Biochemist: The target is a MerR family transcriptional regulator from Pseudomonadota.

Target sequence: MEQTVTTAKAAEIVAIGYEGLRSYLKRGLLGSSGLMPPFVHRDSPAPDLSRVRAKWKRFGLIDLCLMRLAKQLIDLGLSFEQANGIASRDDVRKVFARDPRAAGTTLMAWPPYYDFILFAGDDLRHLPDRLAEAGDVALLVQLDRIAEHVRSEIDRVCEGEA

Starting minibinder sequence: GKGLITPEYAEGSREAIEAEHKDHLRHYLEKYERRMARLQARGSQKEIRDAQAEYRARRADAIARQQKQFEMVDELLNG

Backbone model:
């Protein structure tokens, strides 16, 4: 049975302020609406895109891992749009869907963050060869450590709810 | 109810989507060309095939994402 949490608990699990997470959801975090460029006209009000992803009431383990990934990328300096663009990709979601622990999986991304490489298990030995695709800088995200954080925090945040 | 965006916002969004798509395709092609130059000099046939497949998949994904973005704009405009 898949465990889910409310927005307030999701914010705590991911380590985002509650109002910050609500703002990201309004901007389309993790939805196909999150692929929309915001503010394409300076005189037009930004829409509330959370309504397109209607009724975000509960968040499962995969959602929480992707939210944590986006948060970590934003903390590293990516824009919301860049971070959400990576975290919303189907192949990233499939990492957590196929293995909730994301064992041994690392994501490498580089400016302008239009693309990334996923290294699973022994594939990481190819990192030096693939770095040439990144130019002079790249970032690494240990997706298994993201999964470990989220699972630990779910246990802590939800412990007294039996 | 009414749509969540104006026709003016929708037109601007479509223009931005088109511009972003062109930037992504150019980026993927440039990355692919750099990778292939290295692989043609010293790469195996498997590495060449993998690079070609990766490029084709990224290009297809960009096209599919653009289509989803256009569908989203239409949905937001029309309610």

All structures and binding effects discussed here are predicted, not measured.

Could Y9Q/H27F/M72F give the binder a tighter hold on the target?

Structural biologist: Yes, a tighter hold is predicted, and this becomes the working design. In the binder's first helix, H27 touches only target Y114, whereas F27 also reaches W110, P112 and D115. Binder position 9 trades target S44 and P47 for H41. In the second helix, F72 keeps target M36 and exchanges S32 and S33 for P37 and V52. Both phenylalanines plausibly suit these largely nonpolar patches, though no mutation is isolated.

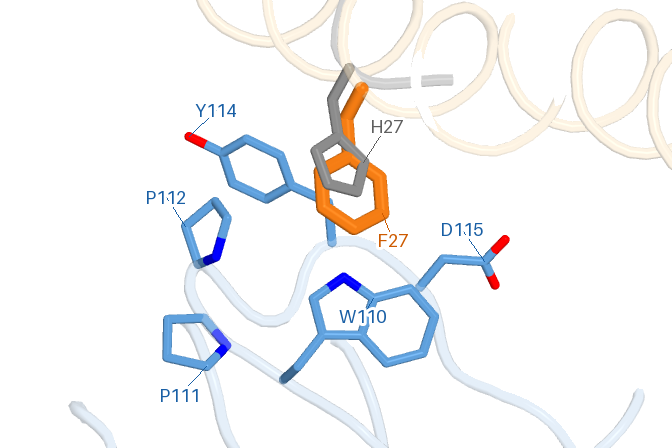
Binder H27F near target W110, P112, Y114 and D115, with the old side chain gray, the new one orange and target residues blue. These views use one predicted model apiece and draw its polar contacts as dashes; a bond that most other predictions lack is treated as absent in the text.

Biochemist: Would I5V/E8K/F27Y bind less well than the working design?

Structural biologist: Yes, less well in the model. Binder Y27 hydrogen-bonds to target W110 but stops packing against it and D115, perhaps a poor exchange. Binder V5 keeps the same partners, and K8 only grazes target D43.

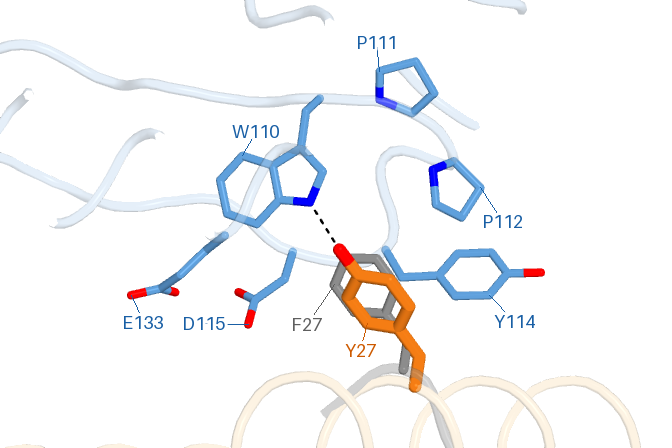
Binder F27Y near target W110, P112, Y114 and D115.

Biochemist: Is F27G/E54M/R58F harmful or helpful?

Structural biologist: Very harmful, by prediction, with no reliable placement of the binder. Glycine removes the ring lying against target W110. The other mutations remove charges that pair binder E54 with target R130, and binder R58 with target D91 and D115. Any of these losses could contribute.

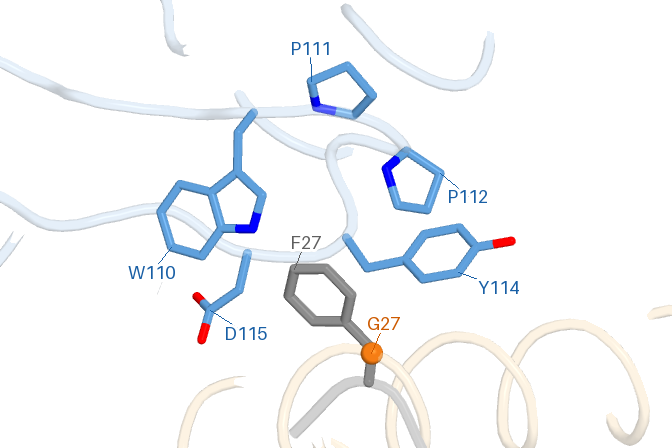
Binder F27G overlaid on the earlier pose, near target W110, P112 and Y114.

Biochemist: Would you expect F27Q/R35H/R65I to destabilise the complex?

Structural biologist: Yes, severe destabilisation is expected. The new arrangement is uncertain, so I can only point to what is at risk: binder F27's aromatic packing, R35's salt bridge to target E133, and R65's contact with target L35.

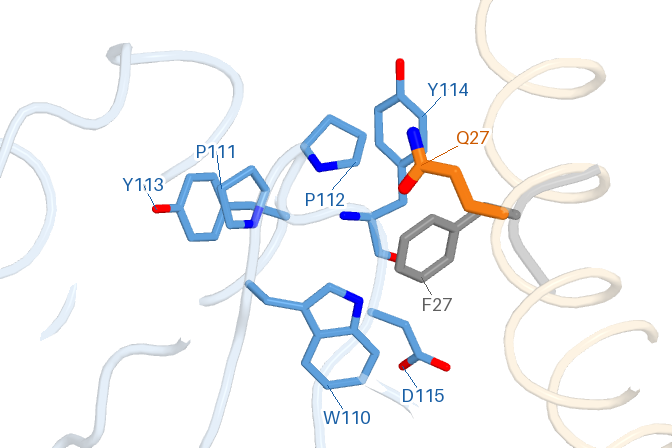
Binder F27Q overlaid on the earlier pose, near target W110, Y114 and D115.

Biochemist: Would K31I/R65Y be preferred for engaging the target?

Structural biologist: No, the working design is predicted to bind far better, and the variant finds no convincing position. Binder K31 packs against target W110, pairs with D115 and hydrogen-bonds to the F116 backbone. Isoleucine's side chain can make neither polar interaction, although a ring at binder position 65, beside target L35, may also matter.

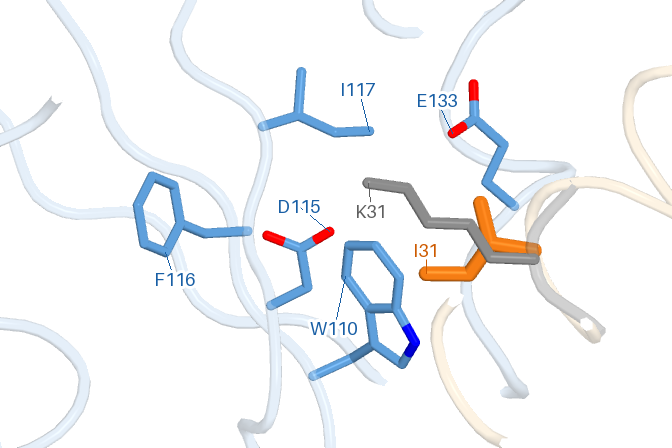
Binder K31I overlaid on the earlier pose, near target W110, D115 and F116.

Biochemist: Does K31R/F70L give better affinity?

Structural biologist: Yes, better predicted affinity, and both mutations join the working design. Binder R31 gives up lysine's contacts with target F116 and I117, but forms salt bridges to E133 as well as D115. Arginine's broad charged group seems suited to spanning these acids. Binder position 70 makes no lasting contact before or after, which points toward K31R without proving it.

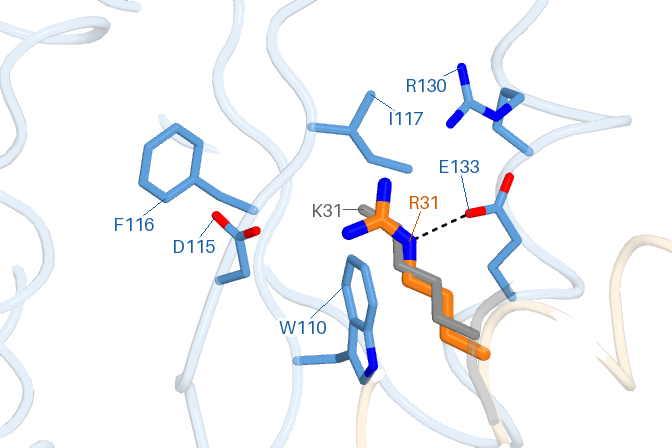
Binder K31R near target W110, D115 and E133.

Biochemist: Could Q9M/S13M/D23F tighten the hold?

Structural biologist: No, the modelled hold is much looser, and the binder shifts. Its Q9 and S13 hydrogen-bond to the target backbone at P45 and P38, respectively. The methionines merely pack against target P47 and M36, so polar anchors that help position the binder may be missing. Binder position 23 still touches target Y114.

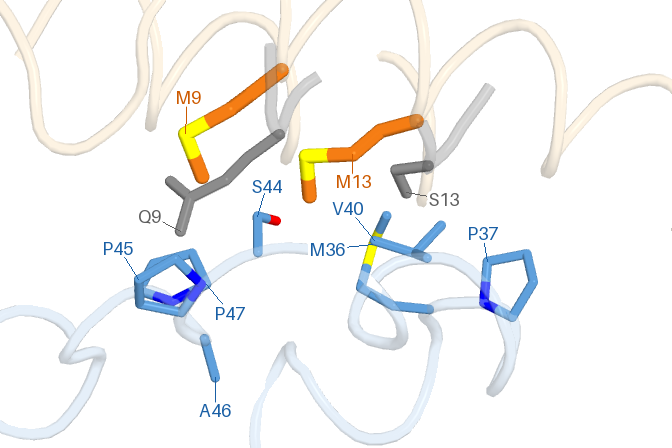
Binder Q9M/S13M near target M36, P45 and P47.

Biochemist: Would D23L/R35E/K68V bind less well?

Structural biologist: Yes, far less well, the prediction says. Binder R35 forms a salt bridge with target E133, whereas E35 puts a negative charge beside that acid. Repulsion is a plausible cause, especially as binder L23 and V68 retain the contacts with target Y114 and L35.

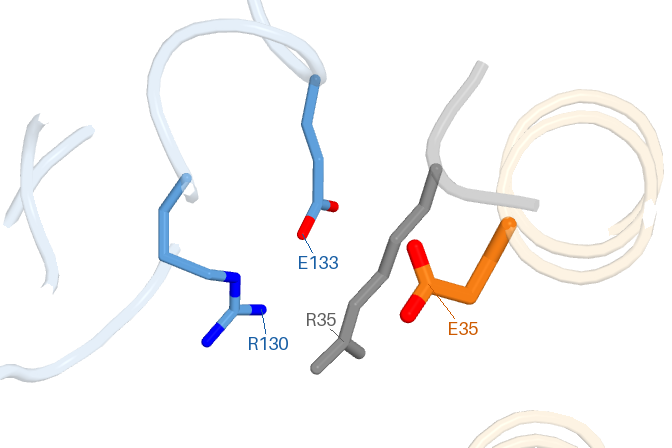
Binder R35E near target R130 and E133.

Biochemist: Does F27H/R31F/L39V harm or help?

Structural biologist: Neither, apparently: predicted binding is similar, so the working design stays. Binder H27 keeps only target P112. Binder F31 loses arginine's salt bridges but packs against target W110, E133 and A134, while binder V39 makes no persistent contact. That packing, plus a new salt bridge from binder R42 to target D129, may compensate.

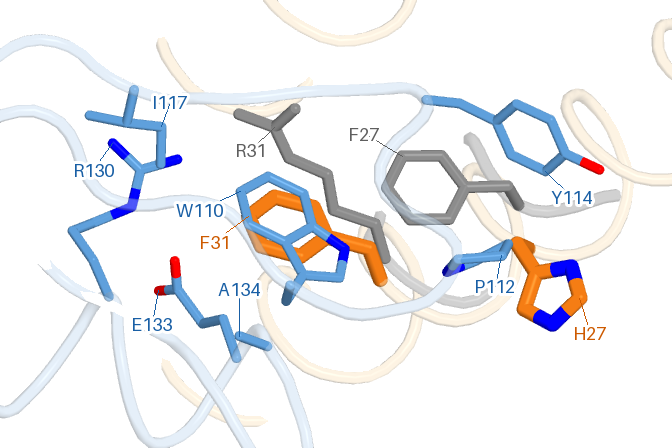
Binder F27H/R31F near target W110, P112, E133 and A134.

Biochemist: Would you expect F27H/K68A to destabilise the complex?

Structural biologist: Yes, the computed complex is much less stable. Binder H27 retains only target Y114, while binder A68 still touches target L35. Reduced packing at binder position 27 may be costly here, without the previous variant's possible compensations.

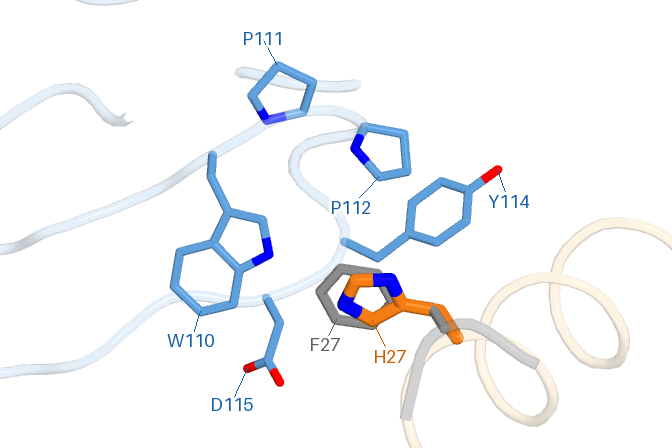
Binder F27H near target W110, P112, Y114 and D115.

Biochemist: Would I17W/E20W/Y28N be preferred over the working design?

Structural biologist: No, the working design is expected to bind far better, and the variant cannot be placed with confidence. Binder I17 rests on target P37 and P38, and binder E20 brushes the latter, so two tryptophans might crowd that loop. Y28N also removes the side chain that packs against and hydrogen-bonds to target D115.

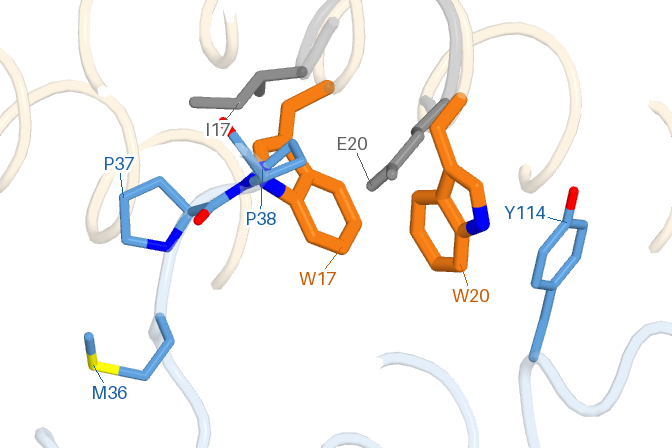
Binder I17W/E20W overlaid on the earlier pose, near target M36, P37 and P38.

Biochemist: Does E54T/K68D/L76V improve affinity?

Structural biologist: No, predicted affinity is poorer. Along the binder's second helix, T54 loses the salt bridge to target R130, and D68 loses the packing against target L35. The smaller binder V76 keeps target L49 but trades P37 for V52. The shorter side chains at 54 and 68 may lack the reach or chemistry for their former partners.

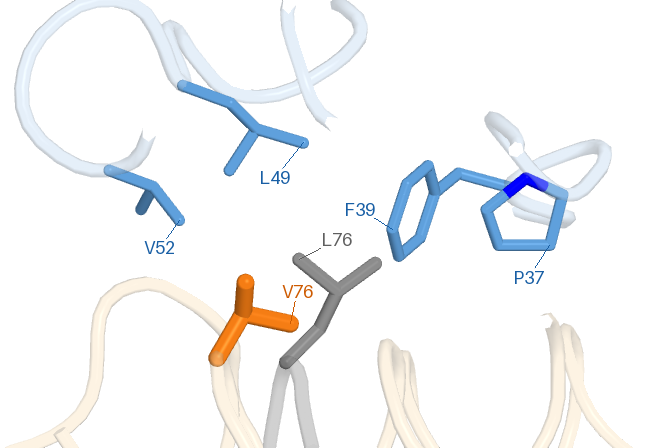
Binder L76V near target P37, L49 and V52.

Biochemist: Could F27G/R34W/L76Q give a tighter hold?

Structural biologist: No, the predicted hold stays similar, and the working design is unchanged. Binder G27 hardly reaches target Y114, and binder Q76 loses leucine's packing. Binder W34 lies against target A132 and E133 without arginine's backbone hydrogen bond. Although binder Y28 gains contacts with target Y114, the contacts don't really explain why so much loss is tolerated.

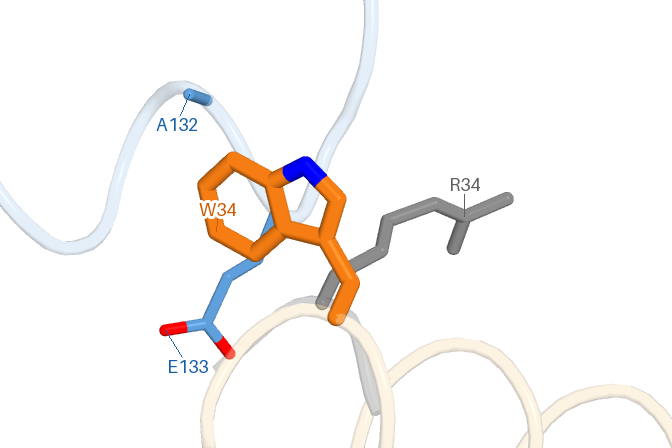
Binder R34W near target A132 and E133, with the old binder overlaid on the new pose.

Biochemist: Would R34M/K68F/Q69A bind less well?

Structural biologist: Yes, weaker binding is predicted. Binder R34 and Q69 hydrogen-bond to the target backbone at E133 and M36, and neither replacement keeps its bond. Binder M34 only skims target A132, while binder position 68 moves from target L35 to S32 and S33. Losing attachments on both helices could explain the decline.

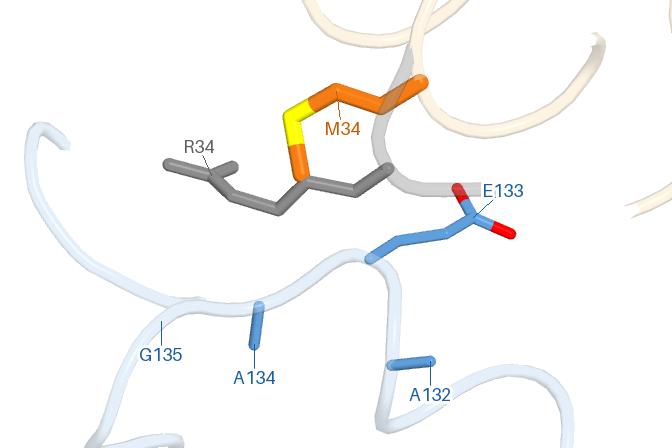
Binder R34M near target A132, E133, A134 and G135.

Biochemist: Is A16M/F27Y harmful or helpful?

Structural biologist: Strongly harmful in the model. Binder M16 keeps target P38 and adds V40, while binder Y27 again replaces packing against target W110 with a hydrogen bond. Both variants containing F27Y fare worse, suggesting the hydroxyl is unwelcome, though each carries other mutations.

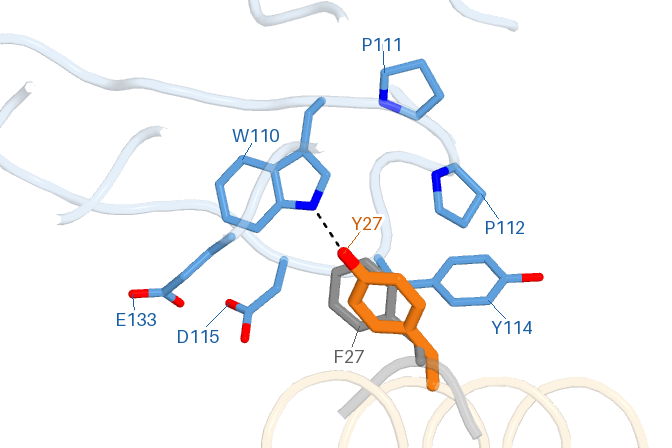
Binder F27Y beside target W110, P112, Y114 and E133.

Biochemist: Would you expect E18L/R38L/A62S to destabilise the complex?

Structural biologist: No, the complex is predicted to be stabilised, and all three mutations are kept. Binder position 38 exchanges a salt bridge with target D129 for packing against it, while binder positions 18 and 62 have no stable target contacts. Elsewhere, binder R34 gains target A134, and binder D61 pairs with target R89. These adjustments may help, but the cause remains unclear.

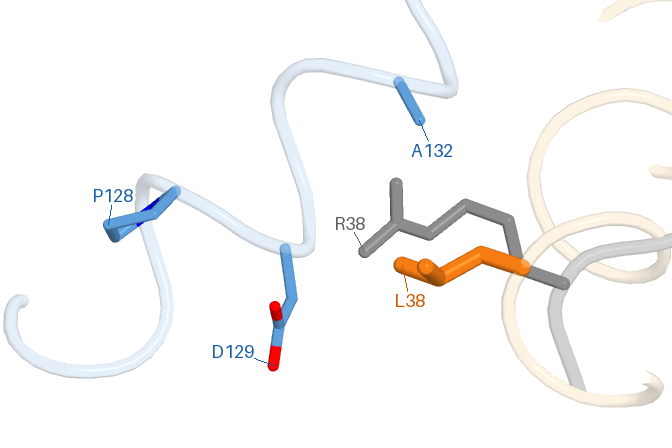
Binder R38L near target P128, D129 and A132.

Biochemist: Which design is best overall?

Structural biologist: The one carrying Y9Q/E18L/H27F/K31R/R38L/A62S/F70L/M72F. It is predicted to bind far better than the starting design, with a confidently modelled interface.

Final sequence: GKGLITPEQAEGSREAILAEHKDHLRFYLERYERRMALLQARGSQKEIRDAQAEYRARRADSIARQQKQLEFVDELLNG

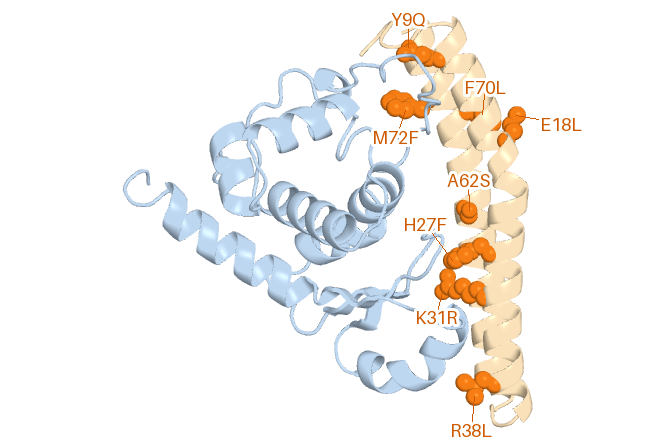
The final complex, with the target pale blue, the binder pale orange and side chains that differ from the start as orange spheres.

Biochemist: What does this target want from a binder?

Structural biologist: The predictions favor nonpolar packing bordered by matched charges. On the binder's first helix, that means phenylalanine at 27 against target W110, P112 and Y114, tyrosine at 28 against target D115, and arginines at 31 and 35 facing the target's D115 and E133 patch. On the second helix, binder E54, R58 and D61 meet opposite charges, while binder F72 and L76 cover the nonpolar surface around target P37. Binder S13, R34 and Q69 supply hydrogen bonds to the target backbone.

The predictions disfavor variants that put an acid at binder position 35, tyrosine at 27, methionines at 9 and 13, or tryptophans at 17 and 20. Because the mutations come in groups, these preferences are inferences, and context matters: even binder F27, R31 and R34 can be replaced in some combinations with little predicted change.